Interviewer: What is the target?

Designer: A bacterial dinitrogenase iron-molybdenum cofactor biosynthesis protein, or possibly one domain of it. The site is a helical surface bordered by loops.

Interviewer: The target sequence is MIVAIATTGDSLNSACDPRFGRAENFLLIDSETDNIIDTIKNPNVSAGGGAGINTSQMLANRGVNVVIAGAVGPNSFGVLREANIAMYSSAGFSTVKEAYEAFKSGKLQQITNPGGAGRFH

The starting minibinder is GLEEALRLLRELRRAAEELKREIRRAGLRGRDKDELERLARDFERKYDRFMREIERQGKPTQKKLDDAEAAYAILMIAYERIQRELERAKRQ

Computed backbone of the complex, before any changes:
Amino acid sequence: MIVAIATTGDSLNSACDPRFGRAENFLLIDSETDNIIDTIKNPNVSAGGGAGINTSQMLANRGVNVVIAGAVGPNSFGVLREANIAMYSSAGFSTVKEAYEAFKSGKLQQITNPGGAGRFH
Amino acid sequence: GLEEALRLLRELRRAAEELKREIRRAGLRGRDKDELERLARDFERKYDRFMREIERQGKPTQKKLDDAEAAYAILMIAYERIQRELERAKRQ
């Protein structure tokens, strides 16, 4: 599986980004090998509107299967769910490495409801 | 803007109606036809629900635009799934 982790940097020691749509970067890890396969600089960090929707579409187009982020808004949740992307919270974990290890051990909270009332879920 | 998002939604609805016609005429095995027709009905239910919610908002606010853009993204993913499954079914 391809796991995308919202982060402020480009390494396992980088901080998790508490944002989703406007997160600075996504670190992509192959969960079969635990190798970093890419770092995406998020073009949506400064978007006027639709950042979460655009970020969701970008990750879907990259073949992402799992997203680990701080918060996912209602409309982003709908897009990610339609794309069959599983969503997990990085809340409580400081670094990409800590969040990724928690994901691998089944300790991350799965996001199964939008962070607010979603209109299209 | 909002008018563009609504135009794209209407175009996608028309494209989905064309896709339904293609499903009917493709000569598919019963199982494949049933699944594709189910996906098409799911698309229509989503479209109707999203359009009702967008119309309910009334004023052309940023929220209404965001919702229209989200609806388009979701429905495009659903539409593309139907296209892929139709092409798969036609190869068998």
């Amino acid at each position: 599986m391809i796991v995308a982790i919202a982060t402020t940097g480009d390494s396992l020691n980088s901080a998790c980004d508490p944002r989703f749509g406007r997160a600075e970067n996504f670190l992509l890890i192959d969960s079969e090998t635990d190798n970093i396969i890419d770092t995406i600089k998020n073009p949506n960090v400064s978007a006027g509107g639709g950042a979460g929707i655009n970020t969701s579409q970008m990750l879907a187009n990259r073949g992402v299967n799992v997203v680990i982020a701080g918060a996912v808004g209602p409309n982003s949740f709908g897009v990610l769910r339609e794309a069959n992307i599983a969503m997990y919270s990085s809340a409580g974990f400081s670094t990409v490495k800590e969040a990724y290890e928690a994901f691998k051990s089944g300790k991350l909270q799965q996001i199964t409801n939008p962070g607010g009332a979603g209109r299209f879920h | 803007g909002l008018e563009e998002a609504l135009r794209l939604l209407r175009e996608l609805r028309r494209a989905a109606e064309e896709l339904k016609r293609e499903i009917r005429r493709a000569g598919l095995r019963g199982r494949d036809k049933d699944e594709l027709e189910r996906l098409a009905r799911d698309f229509e239910r989503k479209y109707d629900r999203f359009m009702r919610e967008i119309e309910r908002q009334g004023k052309p606010t940023q929220k209404k635009l965001d919702d229209a853009e989200a609806a388009y993204a979701i429905l495009m993913i659903a539409y593309e799934r139907i296209q892929r499954e139709l092409e798969r079914a036609k190869r068998q």

How do they meet?

Designer: The binder's third helix lies across target Ile53, Asn75, Val79 and Glu82, with its second helix alongside. All structures and binding effects here are computed, not measured.

Interviewer: What does E53Q/D66G/A71P do?

Designer: All three binder positions only graze the target: Glu53 and Ala71 near Phe120, Asp66 near Gly50, Ile53 and Asn75. Predicted affinity decreases sharply. Binder Asp67 loses its hydrogen bond to target Asn75, perhaps because glycine and proline destabilize the helix carrying it.

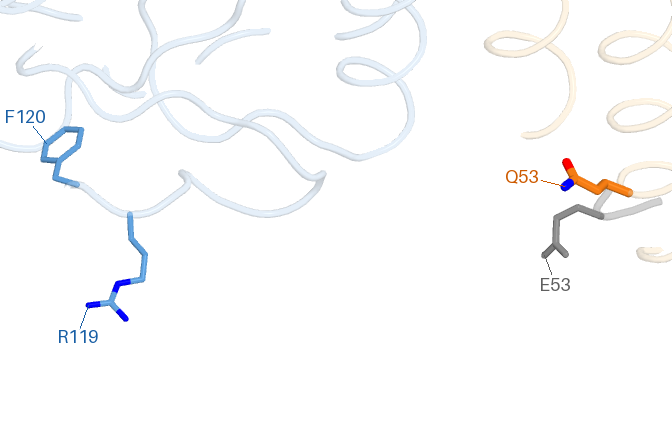
E53Q near target Arg119 and Phe120, with the old side chain gray, the new orange and target residues blue. These views use one predicted model apiece and draw its polar contacts as dashes; some don't hold up in repeat predictions, and the text doesn't count them.

Interviewer: And R49F/F50W/A73M?

Designer: Arg49 skims the target's tail, Phe50 rests on target Phe120, and Ala73 on target Gln57 and Val79. Predicted affinity decreases greatly, with no reliable binding arrangement. The larger side chains may crowd the interface.

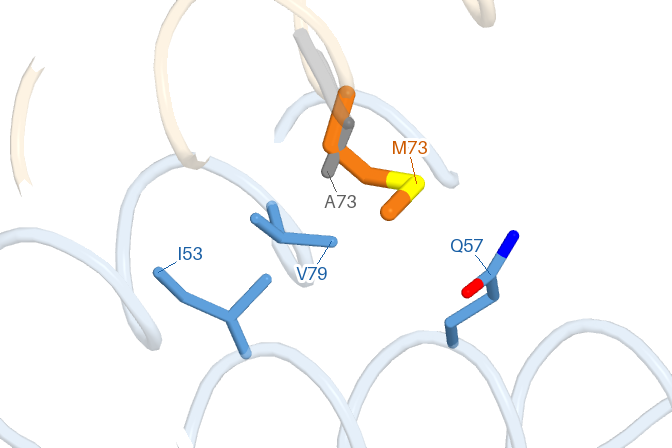
A73M with target Ile53, Gln57 and Val79.

Interviewer: What about F50W/E69R/R81Q?

Designer: Besides Phe50, this replaces Glu69, which brushes target Gly50 and Ile53, and Arg81, which forms a salt bridge with target Glu82 and hydrogen-bonds to its backbone. There is a large decrease in predicted affinity. Trp50 and Arg69 make only glancing contacts, and neutral Gln81 loses hold of Glu82, a plausible contributor.

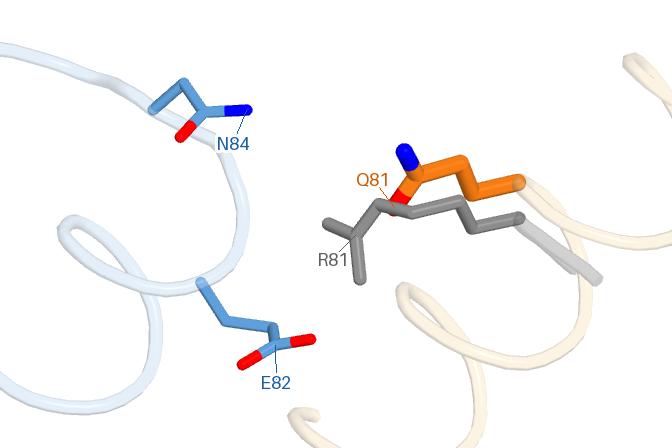
R81Q with target Glu82 and Asn84.

Interviewer: How does A73V fare?

Designer: Ala73 sits against target Gln57 and Val79. Predicted affinity increases, making this the running best. Valine keeps both contacts and also reaches target Ile53, so its extra methyl groups probably fill spare hydrophobic space.

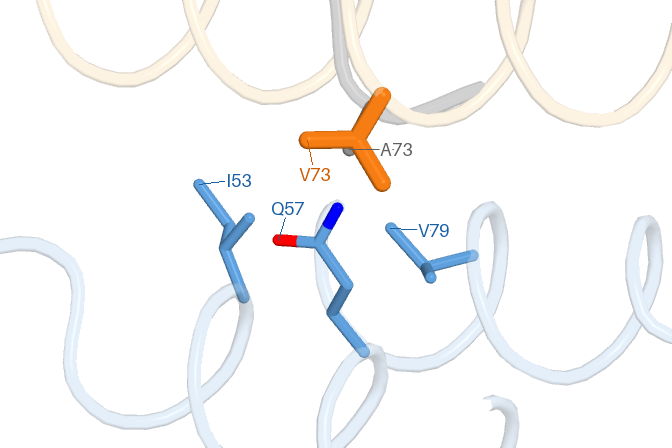
A73V with target Ile53, Gln57 and Val79.

Interviewer: And I74M, on that background?

Designer: Ile74 covers target Gly78, Val79 and Glu82. Predicted affinity decreases steeply. Methionine touches the same residues, so the contacts don't explain it; isoleucine's stiffer, branched shape may fit better.

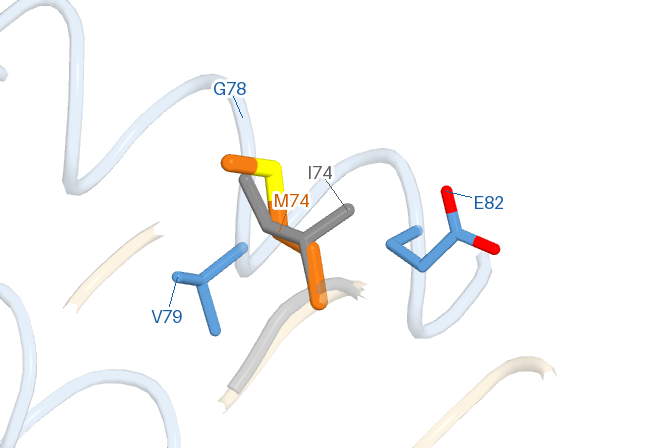
I74M with target Gly78, Val79 and Glu82.

Interviewer: What happens with K46E/D66L/A78D?

Designer: Lys46 forms a salt bridge with target Glu82, Ala78 grazes that same residue, and Asp66 lightly touches the target around Gly50. Predicted affinity decreases heavily, and the binder has no dependable placement. Two new acids near Glu82 would likely repel it.

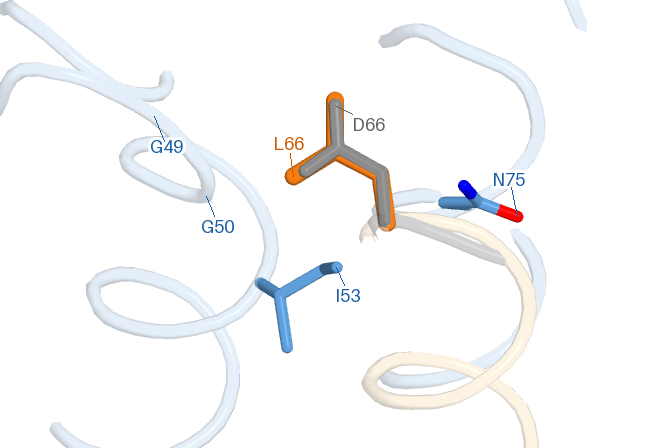
D66L overlaid on the earlier pose, with target Gly49, Gly50, Ile53 and Asn75.

Interviewer: And K46E/A70D/I77L?

Designer: Alongside Lys46, this changes Ala70, nestled against target Ile53 and Asn75, and Ile77, against target Glu82 and Ala83. The decrease in predicted affinity is large. The binder docks differently: Asp70 pairs with target Arg22, Leu77 meets target Ala71, and Glu46 has no lasting partner. The original site may not tolerate the added acids.

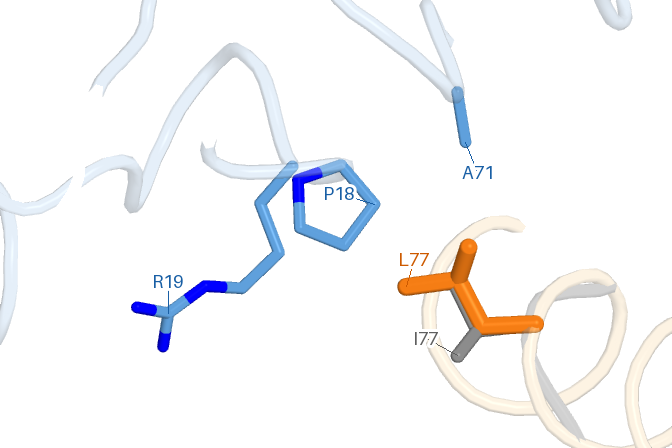
I77L with target Pro18, Arg19 and Ala71, the old binder overlaid on the new pose.

Interviewer: What does K46R do?

Designer: It replaces the lysine paired with target Glu82. Predicted affinity is essentially unchanged, so the running best stays. Arginine keeps the salt bridge, suggesting either positive side chain serves. Binder Asp66 also gains a hydrogen bond to target Gly50's backbone, without evident benefit.

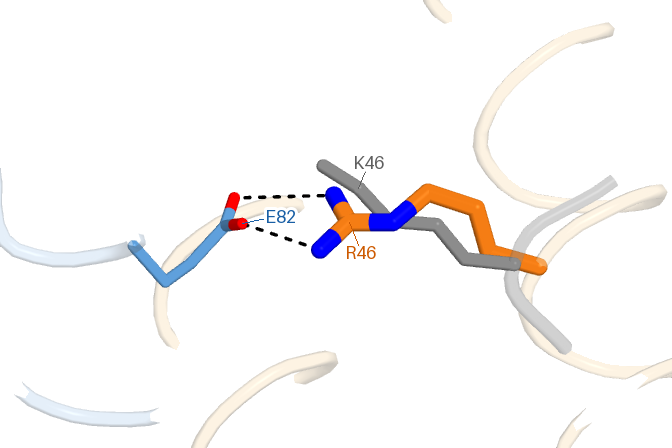
K46R with target Glu82.

Interviewer: How about A70K/V73L/R81V?

Designer: Ala70 and Val73 share target Ile53, while Arg81 holds target Glu82. Predicted affinity decreases markedly, and no convincing complex emerges. Lysine and leucine may overfill the center, and valine cannot form the salt bridge.

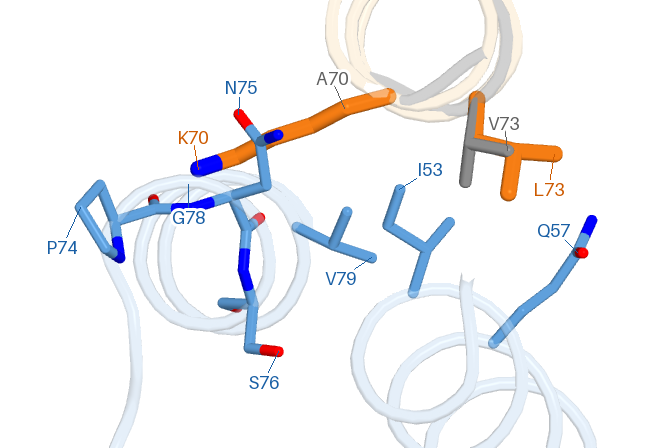
V73L and A70K overlaid on the earlier pose, with target residues including Ile53, Gln57, Asn75 and Val79.

Interviewer: And K46Y/A70S/I77V?

Designer: Lys46 and Ile77 both meet target Glu82, and Ala70 meets target Ile53 and Asn75. This candidate brings a large decrease in predicted affinity, leaving its placement uncertain. Lost charge, added polarity and a shorter hydrophobic side chain could each contribute.

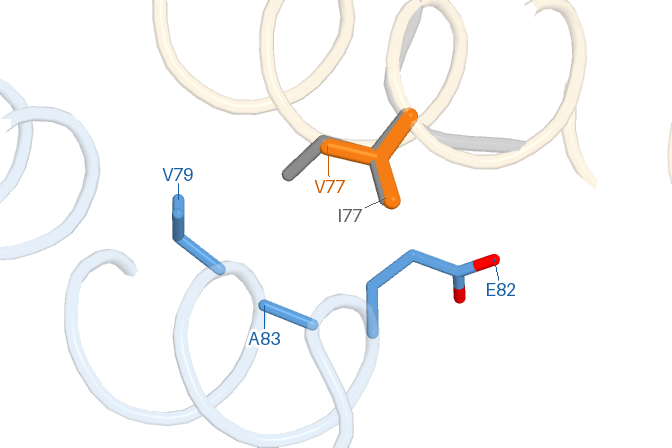
I77V overlaid on the earlier pose, with target Val79, Glu82 and Ala83.

Interviewer: What about D66Y/D67E/A78H?

Designer: Asp67 hydrogen-bonds to target Asn75, while Asp66 and Ala78 touch the target only lightly. Predicted affinity decreases greatly, without a trustworthy arrangement. Longer glutamate might misplace that bond, or the rings might crowd the edges.

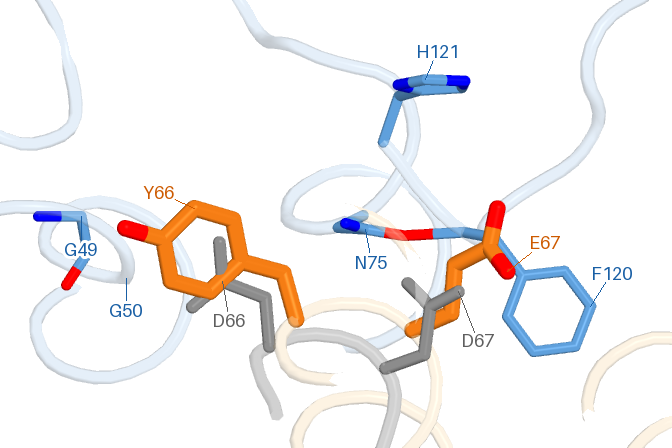
D66Y and D67E with target Gly49, Gly50, Asn75, Phe120 and His121.

Interviewer: And I74Q?

Designer: This replaces the isoleucine over target Gly78, Val79 and Glu82. Predicted affinity decreases sharply, and the binder finds no reliable position. A polar amide probably suits this patch poorly; together with the methionine result, that suggests shape matters as well as hydrophobicity.

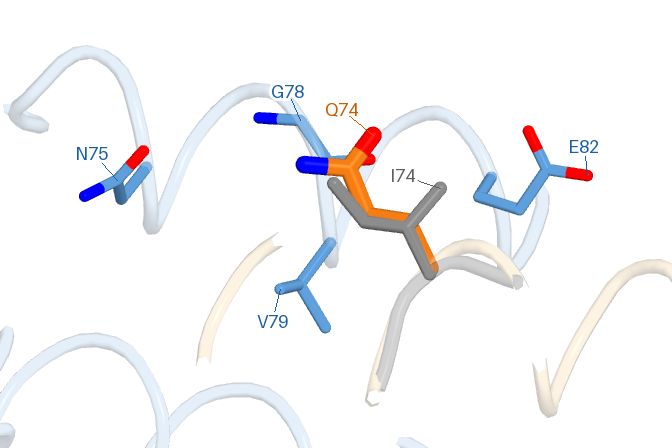
I74Q overlaid on the earlier pose, with target Asn75, Gly78, Val79 and Glu82.

Interviewer: How does K46R/D66E/E69L fare?

Designer: Lys46 pairs with target Glu82, Asp66 skims the target around Gly50, and Glu69 brushes target Ile53. Predicted affinity increases, and all three mutations join the running best. Arg46 keeps the salt bridge, Glu66 lies against Gly50 and hydrogen-bonds to its backbone, and Leu69 still only brushes Ile53. Since K46R alone is neutral, glutamate's reach or leucine's hydrophobicity may be responsible, though neither is isolated.

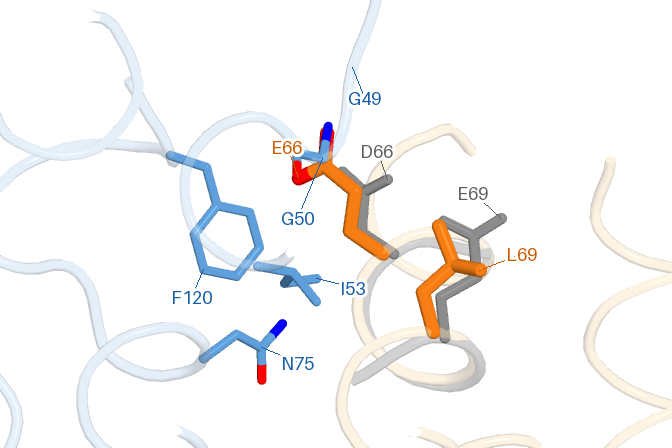
D66E and E69L with target Gly49, Gly50, Ile53, Asn75 and Phe120.

Interviewer: What does R81L do?

Designer: Arg81 grips both the side chain and backbone of target Glu82. A large decrease in predicted affinity follows. Leucine makes no steady contact, and this single mutation supports the need for a long, positive hydrogen-bond donor here.

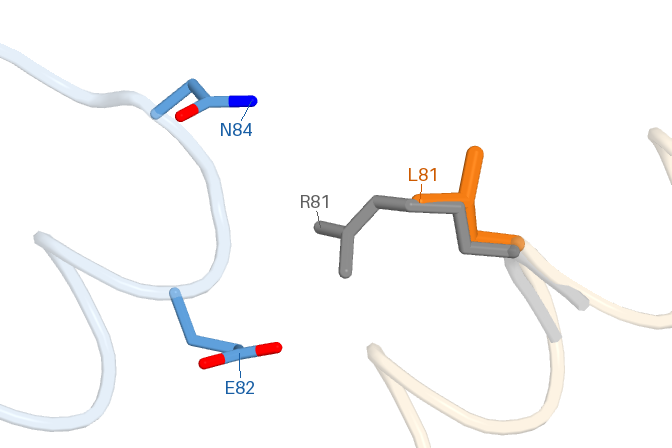
R81L with target Glu82 and Asn84.

Interviewer: And F50R/K59P/L65G?

Designer: In the running best, neither Phe50, the loop residue Lys59 nor Leu65 consistently touches the target. Predicted affinity increases, so all three mutations carry forward. Their replacements also stay clear, but binder Leu69 now settles against target Ile53. A subtle shift in the binder is possible, though direct contacts don't explain the gain.

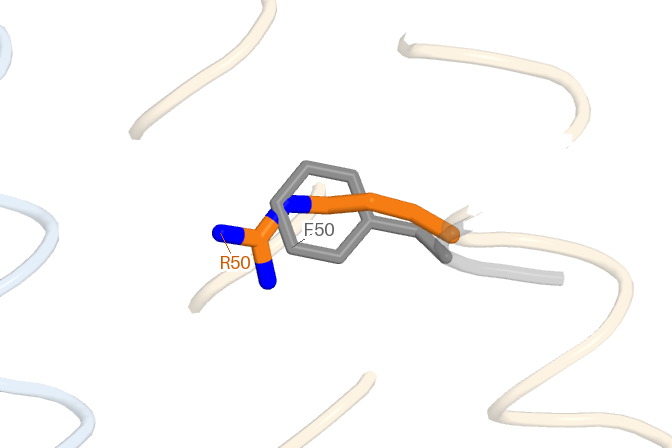
F50R, with no target residue close enough to draw.

Interviewer: What about E66M/I77F/A78Y?

Designer: Glu66 bonds to target Gly50, Ile77 rests on target Glu82 and Ala83, and Ala78 grazes Glu82. Predicted affinity decreases steeply, with no credible docking. Methionine cannot keep that hydrogen bond, and neighboring aromatic rings may be too bulky.

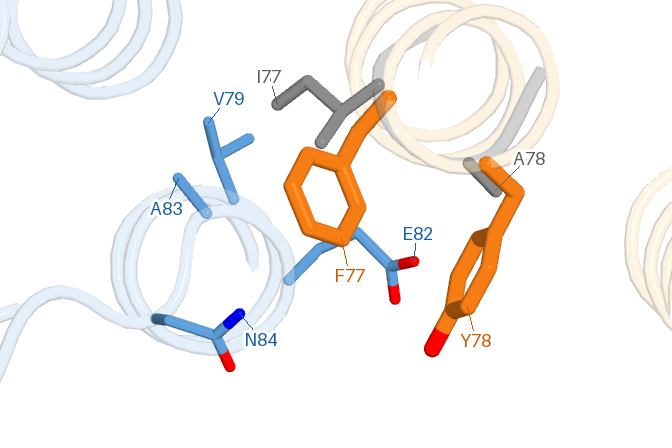
I77F and A78Y overlaid on the earlier pose, with target Val79, Glu82, Ala83 and Asn84.

Interviewer: And R46E/R50F/E66D?

Designer: Arg46 pairs with target Glu82, Arg50 has no steady partner, and Glu66 holds target Gly50. Predicted affinity decreases by a wide margin. Phe50 regains target Phe120, but Glu46 loses the salt bridge and Asp66 makes only light contacts. Those losses probably outweigh the restored packing.

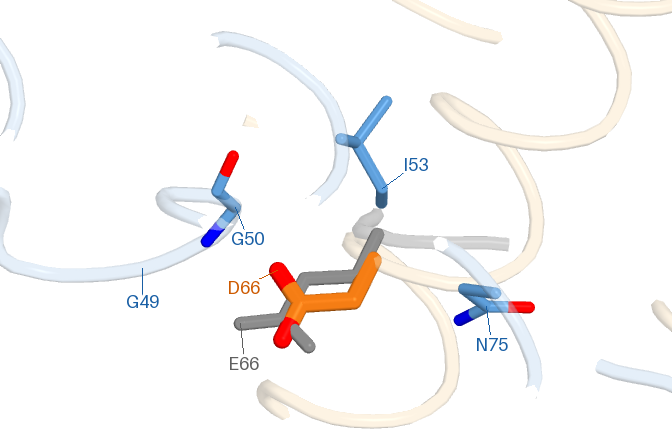
E66D with target Gly49, Gly50, Ile53 and Asn75.

Interviewer: Which design is best overall?

Designer: The one carrying K46R/F50R/K59P/L65G/D66E/E69L/A73V. Its predicted affinity is far above the start's, and its interface is modelled confidently.

Its sequence is GLEEALRLLRELRRAAEELKREIRRAGLRGRDKDELERLARDFERRYDRRMREIERQGPPTQKKGEDALAAYVILMIAYERIQRELERAKRQ

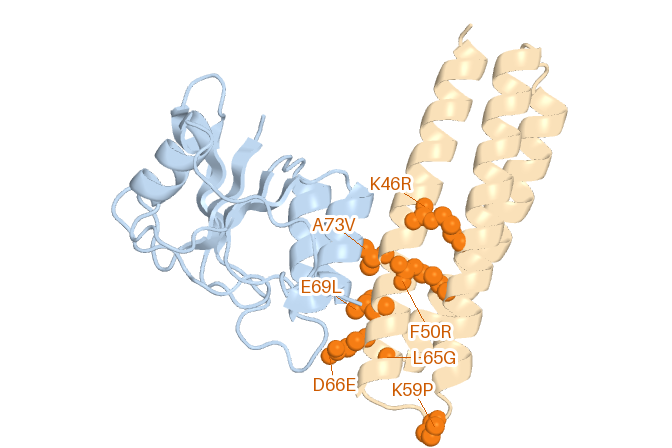
The final complex, with the target pale blue, the binder pale orange and changed side chains as orange spheres.

Interviewer: What does this target want from a binder?

Designer: The predictions favor a closely fitted hydrophobic face on the third helix: Leu69, small Ala70 and branched Val73 around target Ile53, then Ile74 and Ile77 along the target stretch from Gly78 to Ala83. They favor positive side chains at binder positions 46 and 81 flanking target Glu82. Hydrogen bonds complete the modelled interface, from binder Gln62 and Glu66 to the backbone of target Gly48 and Gly50, and from binder Asp67 to target Asn75.

The clearest things to avoid are methionine or glutamine at binder position 74 and losing Arg81. Combined mutations also argue, less directly, against acids facing Glu82, bulky or polar replacements in the central patch, and proline within the contact helix.